The target is the protein component of ribonuclease P, an enzyme that trims precursor tRNAs, from an Oscillospiraceae bacterium. The site of interest spans helices and adjoining strands, where aromatic and aliphatic side chains lie among lysines and arginines.

Target sequence: MKRYISIKENKDFKRLYFRGKSFVDPCFVMYVAKGKKGKTRIGITAGKKIGCAVCRNRAKRLIRAAFSSLANRITPGYDFIFVARIRMLEKKSYTIAEGMEKHLRAAGVWCEIPSD

The binder is a nanobody of 123 residues, numbered sequentially along its chain.

Starting sequence: DVQLVESGGGLVQPGGSLRLSCAASGFTLSDYGMSWFRQAPGKEREFIGAIMPFRDLIYYADSEKGRFTISRDNSKNTLYLQMNSLRPEDTAVYYCAASEDYVSRKPSLWDYWGQGTLVTVSS

Predicted starting complex, target first:
Amino acid sequence: MKRYISIKENKDFKRLYFRGKSFVDPCFVMYVAKGKKGKTRIGITAGKKIGCAVCRNRAKRLIRAAFSSLANRITPGYDFIFVARIRMLEKKSYTIAEGMEKHLRAAGVWCEIPSD
Amino acid sequence: DVQLVESGGGLVQPGGSLRLSCAASGFTLSDYGMSWFRQAPGKEREFIGAIMPFRDLIYYADSEKGRFTISRDNSKNTLYLQMNSLRPEDTAVYYCAASEDYVSRKPSLWDYWGQGTLVTVSS
Repeated sequence: MKRYISIKENKDFKRLYFRGKSFVDPCFVMYVAKGKKGKTRIGITAGKKIGCAVCRNRAKRLIRAAFSSLANRITPGYDFIFVARIRMLEKKSYTIAEGMEKHLRAAGVWCEIPSD
Repeated sequence: DVQLVESGGGLVQPGGSLRLSCAASGFTLSDYGMSWFRQAPGKEREFIGAIMPFRDLIYYADSEKGRFTISRDNSKNTLYLQMNSLRPEDTAVYYCAASEDYVSRKPSLWDYWGQGTLVTVSS
């Protein structure tokens, strides 16, 4: 069951890239900004530097798996963009999730009490 | 092998116009996020605008909307900044920058930089 909605519109990508807060991880860059109340939305980008379509799709799946594993700890009402970095292809989703949690905490969007 | 070379700077009167060029080599310009920054004496580098690497969208800093236009010519692998209605406050060294992975208003998130071209707006 998804706990989030995909970001598809160019205006949302533009807003997050240029008006959101950014957090740099060895495996990805996370952008975050306030969104619609009670909603969690994510966009995922994997550029040509990642490699072929198979590699880009794998990078996106790793980010989705990591985010989903943390979803019950994420404060509602925020939008996220994740930009894959080539180093993530060497990692498991668990390792990516550890870095993601660190940045979610730093961004102040982490819930200490799960919303299950 | 990645290089960015800005040109077109010079002395211009207030109200005038100037077009800056950024010639890219060692990569295909359309595959990268590209941006313009400027740095006035004693100030930090200031974001002007960018072309996004993922959606072919152009974003401008709010302060520069309507006066500056970013464009590119892929056949010449060159990025442009058209500046109109120039003011003395626009005096700065102008830089282009490129990034493979991300775009930002933060200079530290851009991977490659040109040497800059000086624009002086003075009567």

All structures and binding outcomes here are computed, and none is measured. The starting design cannot be placed reliably on the target. Residues belong to the binder unless identified as the target's.

## Candidate 1

Do Y to Q at position 59 and D to W at position 101 weaken or strengthen the association with the target?

Result: They are predicted to weaken it. The changes sit in the CDR2 and CDR3 loops, respectively, but neither design has a dependable pose to explain the decline.

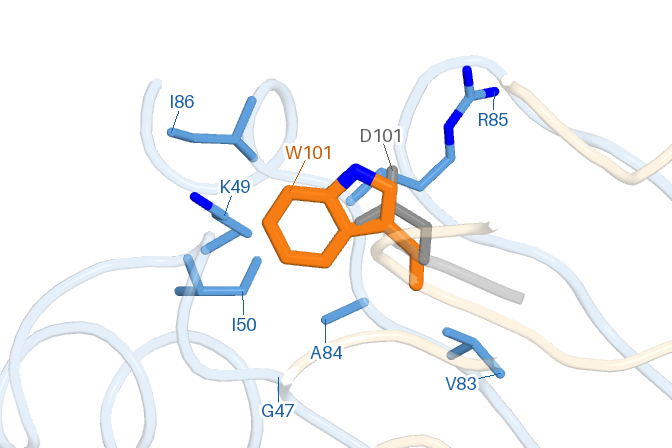
D to W at position 101 (old side chain gray, new orange), with target residues including K49, V83 and R85 in blue. Throughout, dashed lines are the polar contacts of just the one model drawn; the text counts only contacts that most of the models share.

## Candidate 2

If we introduce Y to A at position 59 and V to I at position 103, should we expect the binder to improve?

Result: No, expect no meaningful change. Removing a ring from CDR2 and enlarging a CDR3 side chain leaves the placement uncertain, so we keep the starting design.

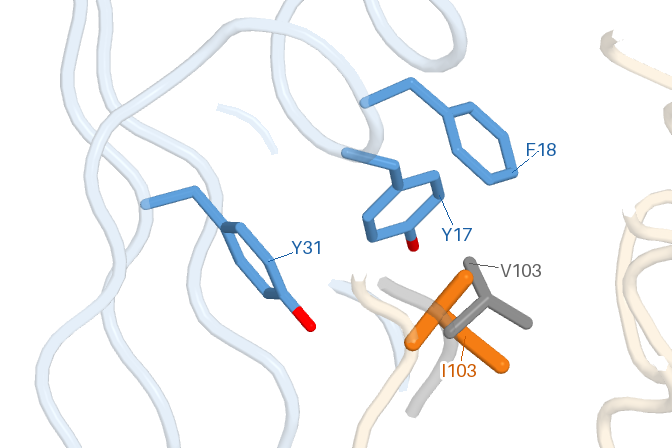
V to I at position 103, with target Y17, F18 and Y31.

## Candidate 3

What is the expected binding outcome of F to D at position 54 and L to Y at position 57?

Result: Probably improved binding. A credible pose emerges, in which Y57 of CDR2 lies against the target's helical N10, K14, Y17 and F18 and hydrogen-bonds to that N10. D54 only grazes target G47 and K48. A ring plausibly suits the aromatic patch, and an acid the basic surroundings, though their effects cannot be separated. Both changes carry forward.

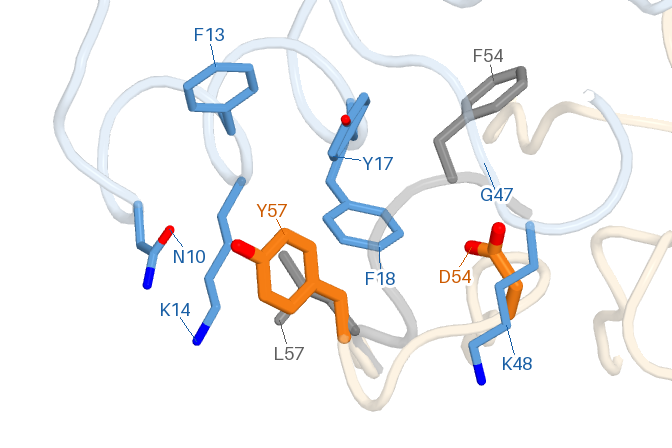
L to Y at position 57 and F to D at position 54, with the old binder overlaid on the new pose, near target N10, Y17, F18 and K48.

## Candidate 4

With M to S at position 52 and Y to L at position 102, is binding worse than in the best design so far?

Result: Yes, it is predicted to be far worse. M52 had rested on target Y17 and F18, and Y102 on target V24 and V29. Shrinking both may remove too much hydrophobic contact, and the pose becomes uncertain.

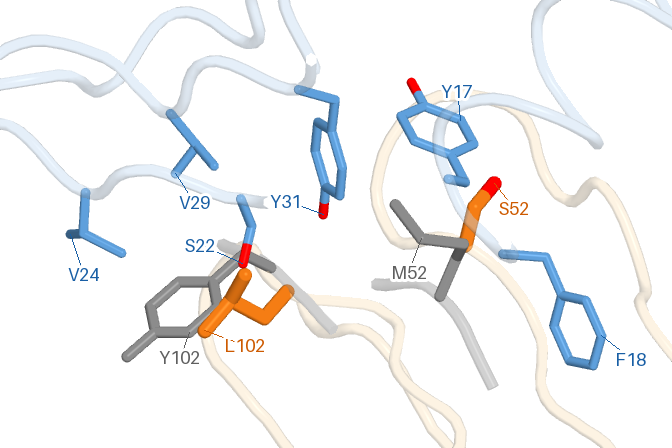
M to S at position 52 and Y to L at position 102, with target Y17, F18, V24 and V29.

## Candidate 5

Do D to Y at position 101 and Y to V at position 102 weaken or strengthen the association?

Result: They weaken it in the prediction. CDR3 gives up the salt bridges from D101 to target K49 and R85, along with the ring covering target V24 and V29. Either loss could matter, and no reliable pose remains.

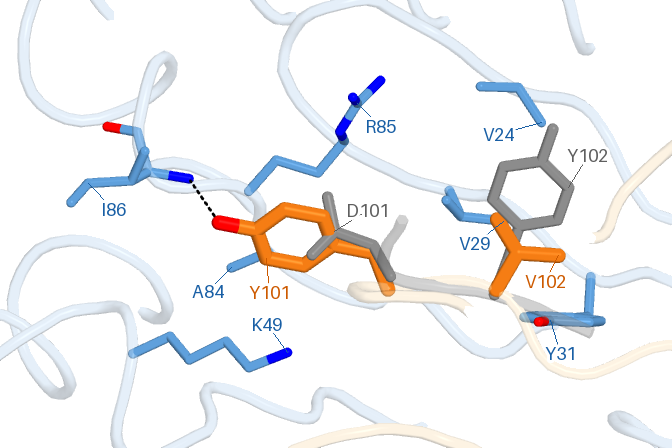
D to Y at position 101 and Y to V at position 102, with target V24, V29, K49 and R85.

## Candidate 6

Should we expect improvement from Y to D at position 57 and E to Y at position 100?

Result: No, expect a decline. D57 keeps no stable contact with the target helix. Y100 leans on target K49 but cannot form the salt bridge that E100 made there. New packing of L109 on target S22 and V24 apparently does not compensate.

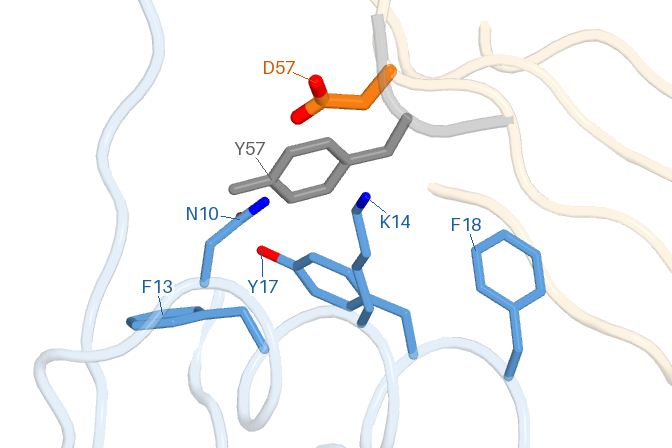
Y to D at position 57, with target N10, K14, Y17 and F18.

## Candidate 7

What binding outcome should follow from M to S at position 52 and D to G at position 101?

Result: Probably diminished binding, as modelled. S52 only brushes target Y17, where methionine had covered two rings, and G101 loses the salt bridges to target K49 and R85. Y32 in CDR1 picks up a hydrogen bond to that lysine, seemingly too little in exchange.

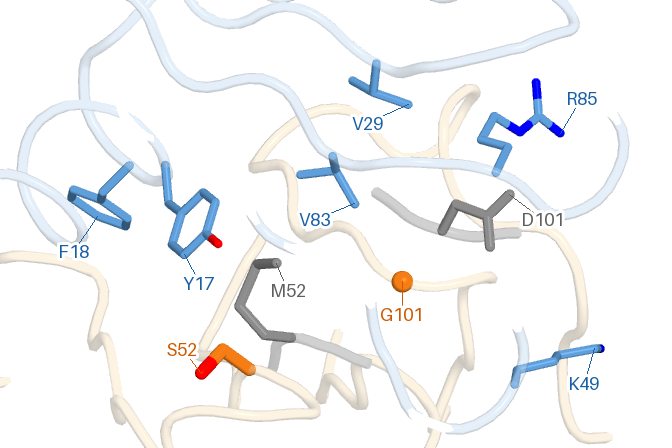
M to S at position 52 and D to G at position 101, with target Y17, F18, K49 and R85.

## Candidate 8

Is the candidate with Y to H at position 57 and R to T at position 105 worse than the best design so far?

Result: Yes, its predicted binding is worse. Threonine removes a positive charge that sat near target R19, which might seem helpful, but histidine offers the helix a smaller, more polar ring. Without a trustworthy pose, the cause stays open.

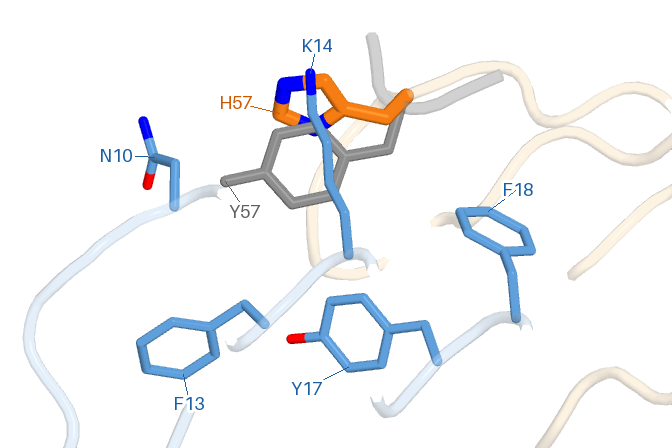
Y to H at position 57, with the candidate overlaid on the earlier pose, near target N10, K14, Y17 and F18.

## Candidate 9

Do Y to F at position 57 and Y to L at position 102 weaken or strengthen the association?

Result: They are predicted to strengthen it. F57 loses the hydrogen bond to target N10 but packs against target N10, F13, K14 and Y17, suggesting that the hydroxyl is dispensable. L102 meets target Y31 in place of the two valines, while D54 gains hydrogen bonds to target Y17 and T45. Both changes are kept, with neither credited alone.

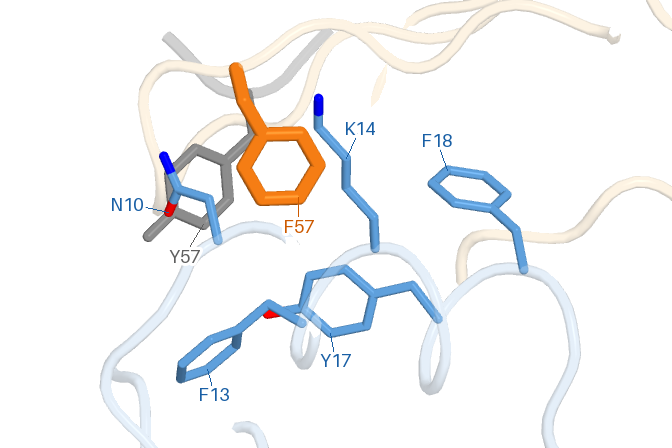
Y to F at position 57, with the old binder overlaid on the new pose, near target N10, F13, K14 and Y17.

## Candidate 10

If we introduce D to G at position 101 and P to A at position 107, should the binder improve?

Result: No, expect a large decline. G101 trades the salt bridges with target K49 and R85 for a backbone hydrogen bond to target Y31. Position 107 makes no lasting contact before or after. Adding glycine while removing proline may also loosen CDR3.

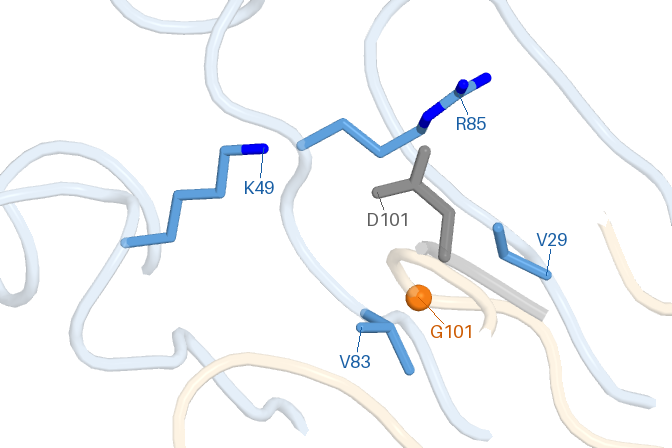
D to G at position 101, with target V29, K49, V83 and R85.

## Candidate 11

What is the expected outcome of D to G at position 101, P to A at position 107 and L to R at position 109?

Result: Probably improved binding. L109 had hardly reached target S22, whereas R109 hydrogen-bonds to both its side chain and its backbone. G101 again bonds to target Y31, and A107 stays clear.

Only the arginine distinguishes this candidate from the previous one, so it earns the credit in this setting. Its long, hydrogen-donating side chain may fasten CDR3 to the target strand. All three changes carry forward.

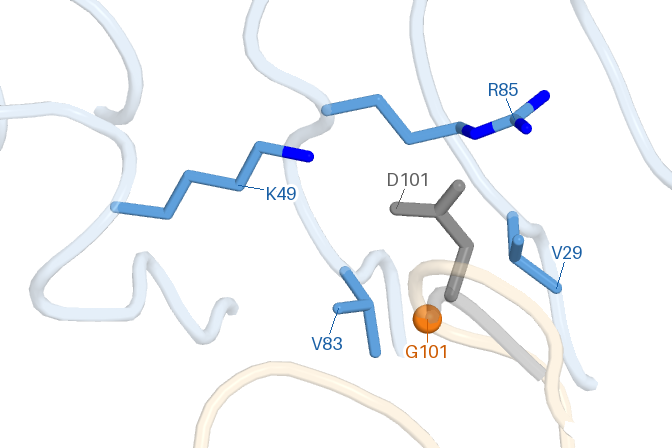
D to G at position 101, beside target V29, K49, V83 and R85.

## Candidate 12

With Y to R at position 32 and G to T at position 101, is binding worse than in the best design so far?

Result: Yes, it is computed to be worse. R32 replaces a hydrogen bond to target K49 with a nearby positive charge, which is probably repulsive. T101 touches target V24 but loses the backbone bond to target Y31.

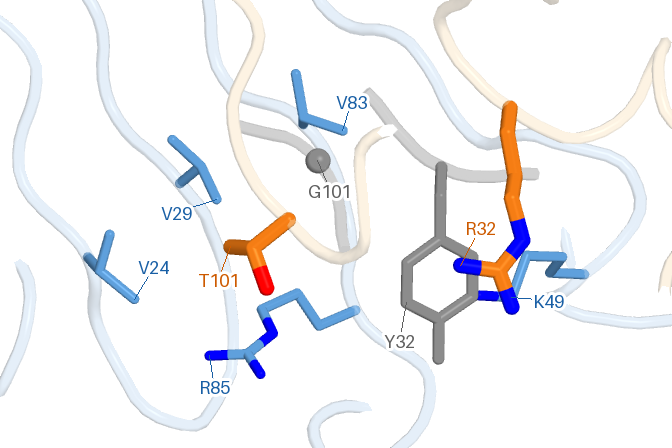
Y to R at position 32 and G to T at position 101, with target V24, V29 and K49.

## Candidate 13

Do Y to T at position 32, F to R at position 57 and Y to A at position 59 weaken or strengthen the association?

Result: They greatly weaken the predicted association, and no clear pose survives. Y32 had bonded to target K49, F57 had spread along the helix, and Y59 had met target F18. Besides the loss of three rings, R57 may be repelled by target K14.

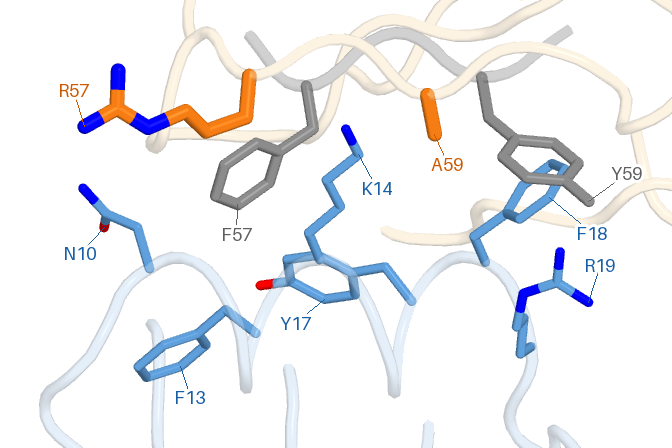
F to R at position 57 and Y to A at position 59, with target F13, K14, Y17 and F18.

## Candidate 14

Should we expect improvement from R to L at position 55 and R to T at position 109?

Result: No, expect a steep decline. L55 keeps contact with target F13 and adds target Y17, but cannot hydrogen-bond to target N10 as arginine did. The shorter T109 loses hold of target S22. Extra hydrophobic contact seems a poor substitute for these polar links.

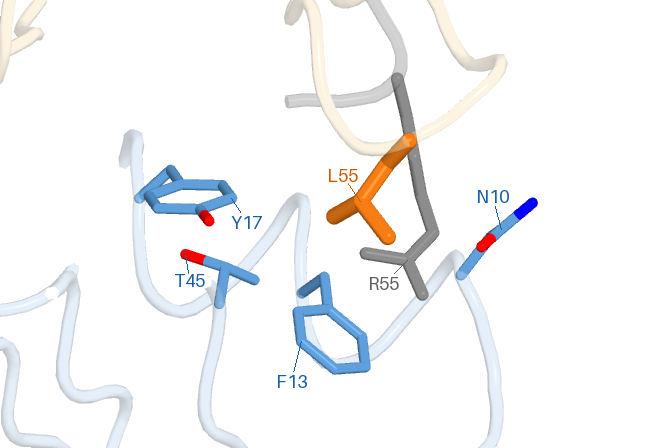
R to L at position 55, with target N10, F13, Y17 and T45.

## Candidate 15

What is the expected binding outcome of D to L at position 54 and R to K at position 55?

Result: Probably much diminished binding. Leucine cannot reproduce the hydrogen bonds from D54 to target Y17 and T45. Lysine keeps the charge of R55 but lacks its flat guanidinium group, which may suit target N10 and F13. The new pose is too uncertain to confirm either explanation.

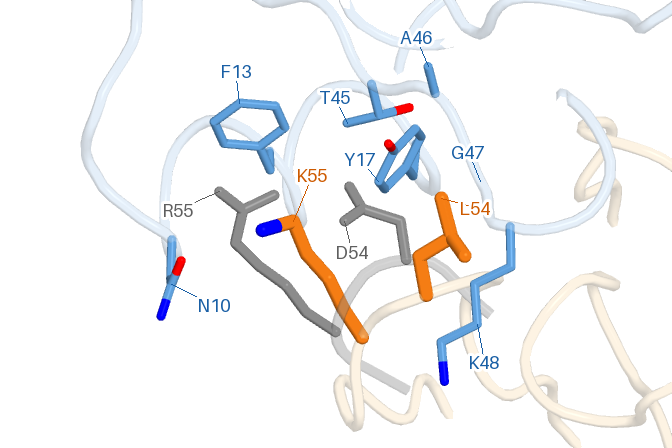
D to L at position 54 and R to K at position 55, with target N10, F13, Y17 and T45.

## Candidate 16

Is the candidate with M to S at position 52 and I to T at position 58 worse than the best design so far?

Result: No, it is predicted to bind better. S52 sits against target Y17 and F18, where M52 had met target Y17 and V83. T58 loses a backbone hydrogen bond to target K14 and only skims the surface. Meanwhile P53 reaches target Y17, and D31 in CDR1 gains contacts with target G47 and K48.

A smaller residue may let the loops settle differently, but S52 also appears in candidates 4 and 7, so any benefit likely depends on its surroundings. Both changes are kept.

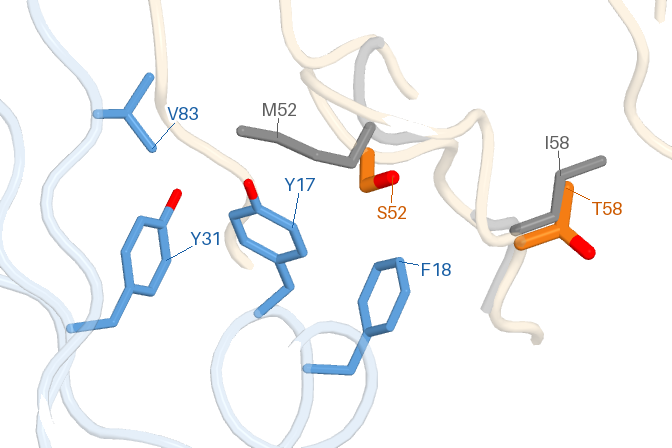
M to S at position 52 and I to T at position 58, with target Y17, F18, Y31 and V83.

## Candidate 17

Do D to N at position 54, F to I at position 57 and V to L at position 103 weaken or strengthen the association?

Result: They are predicted to weaken it sharply, leaving the placement unresolved. These modest-looking changes remove a charge beside target T45, take the ring off the helix, and reshape a side chain nestled among target Y17, F18 and Y31. Any of them could be responsible.

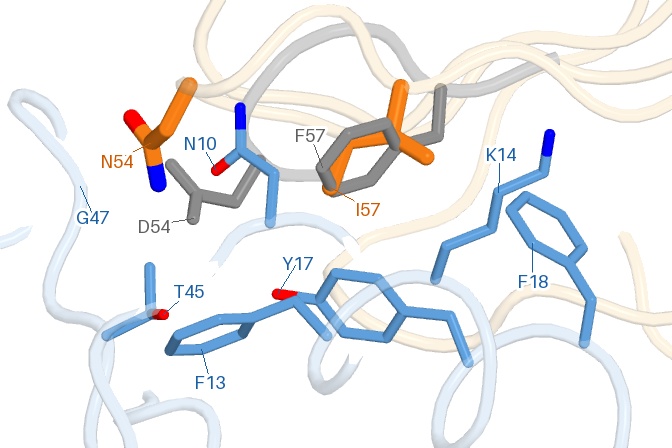
D to N at position 54 and F to I at position 57, with target F13, Y17, F18 and T45.

## What the target wants

The best design overall is candidate 16, with a confidently modelled interface and far better predicted binding than the start.

Final sequence: DVQLVESGGGLVQPGGSLRLSCAASGFTLSDYGMSWFRQAPGKEREFIGAISPDRDFTYYADSEKGRFTISRDNSKNTLYLQMNSLRPEDTAVYYCAASEGLVSRKASRWDYWGQGTLVTVSS

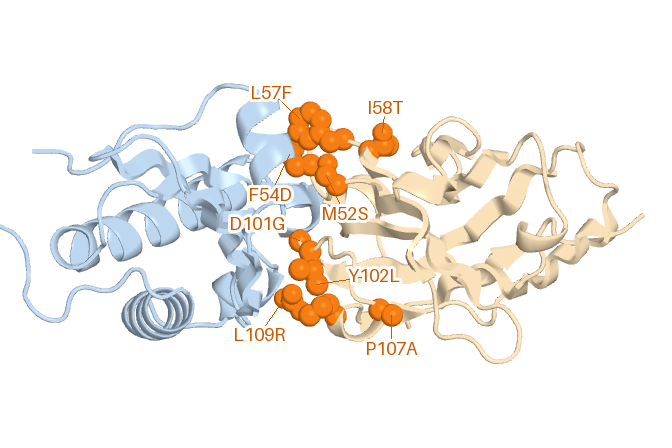
The final complex, with the target pale blue, the binder pale orange and side chains that differ from the start as orange spheres.

The retained changes give S52, D54, F57, T58, G101, L102, A107 and R109. They arrive in groups, so most individual preferences are inferences.

In CDR2, the predictions favor a phenyl ring at position 57 against the target helix bearing F13, Y17 and F18, supported by the binder's S52, P53 and Y59. Beside these, they favor D54 and R55 as hydrogen-bond partners for target T45 and N10.

In CDR3, they favor aliphatic side chains, with L102 on target V24 and V29 and V103 among the target's rings. G101 offers a backbone bond to target Y31, but features in an improvement only alongside R109, which reaches target S22. Acids suit the basic edge of the site, where E100 pairs with target R85 and D31 of CDR1 lies along target K48 and K49.

The predictions disfavor candidates that put a charged or aliphatic residue at position 57, bring a positive charge close to target K49, or strip hydrogen-bonding groups from positions 54, 55 and 109.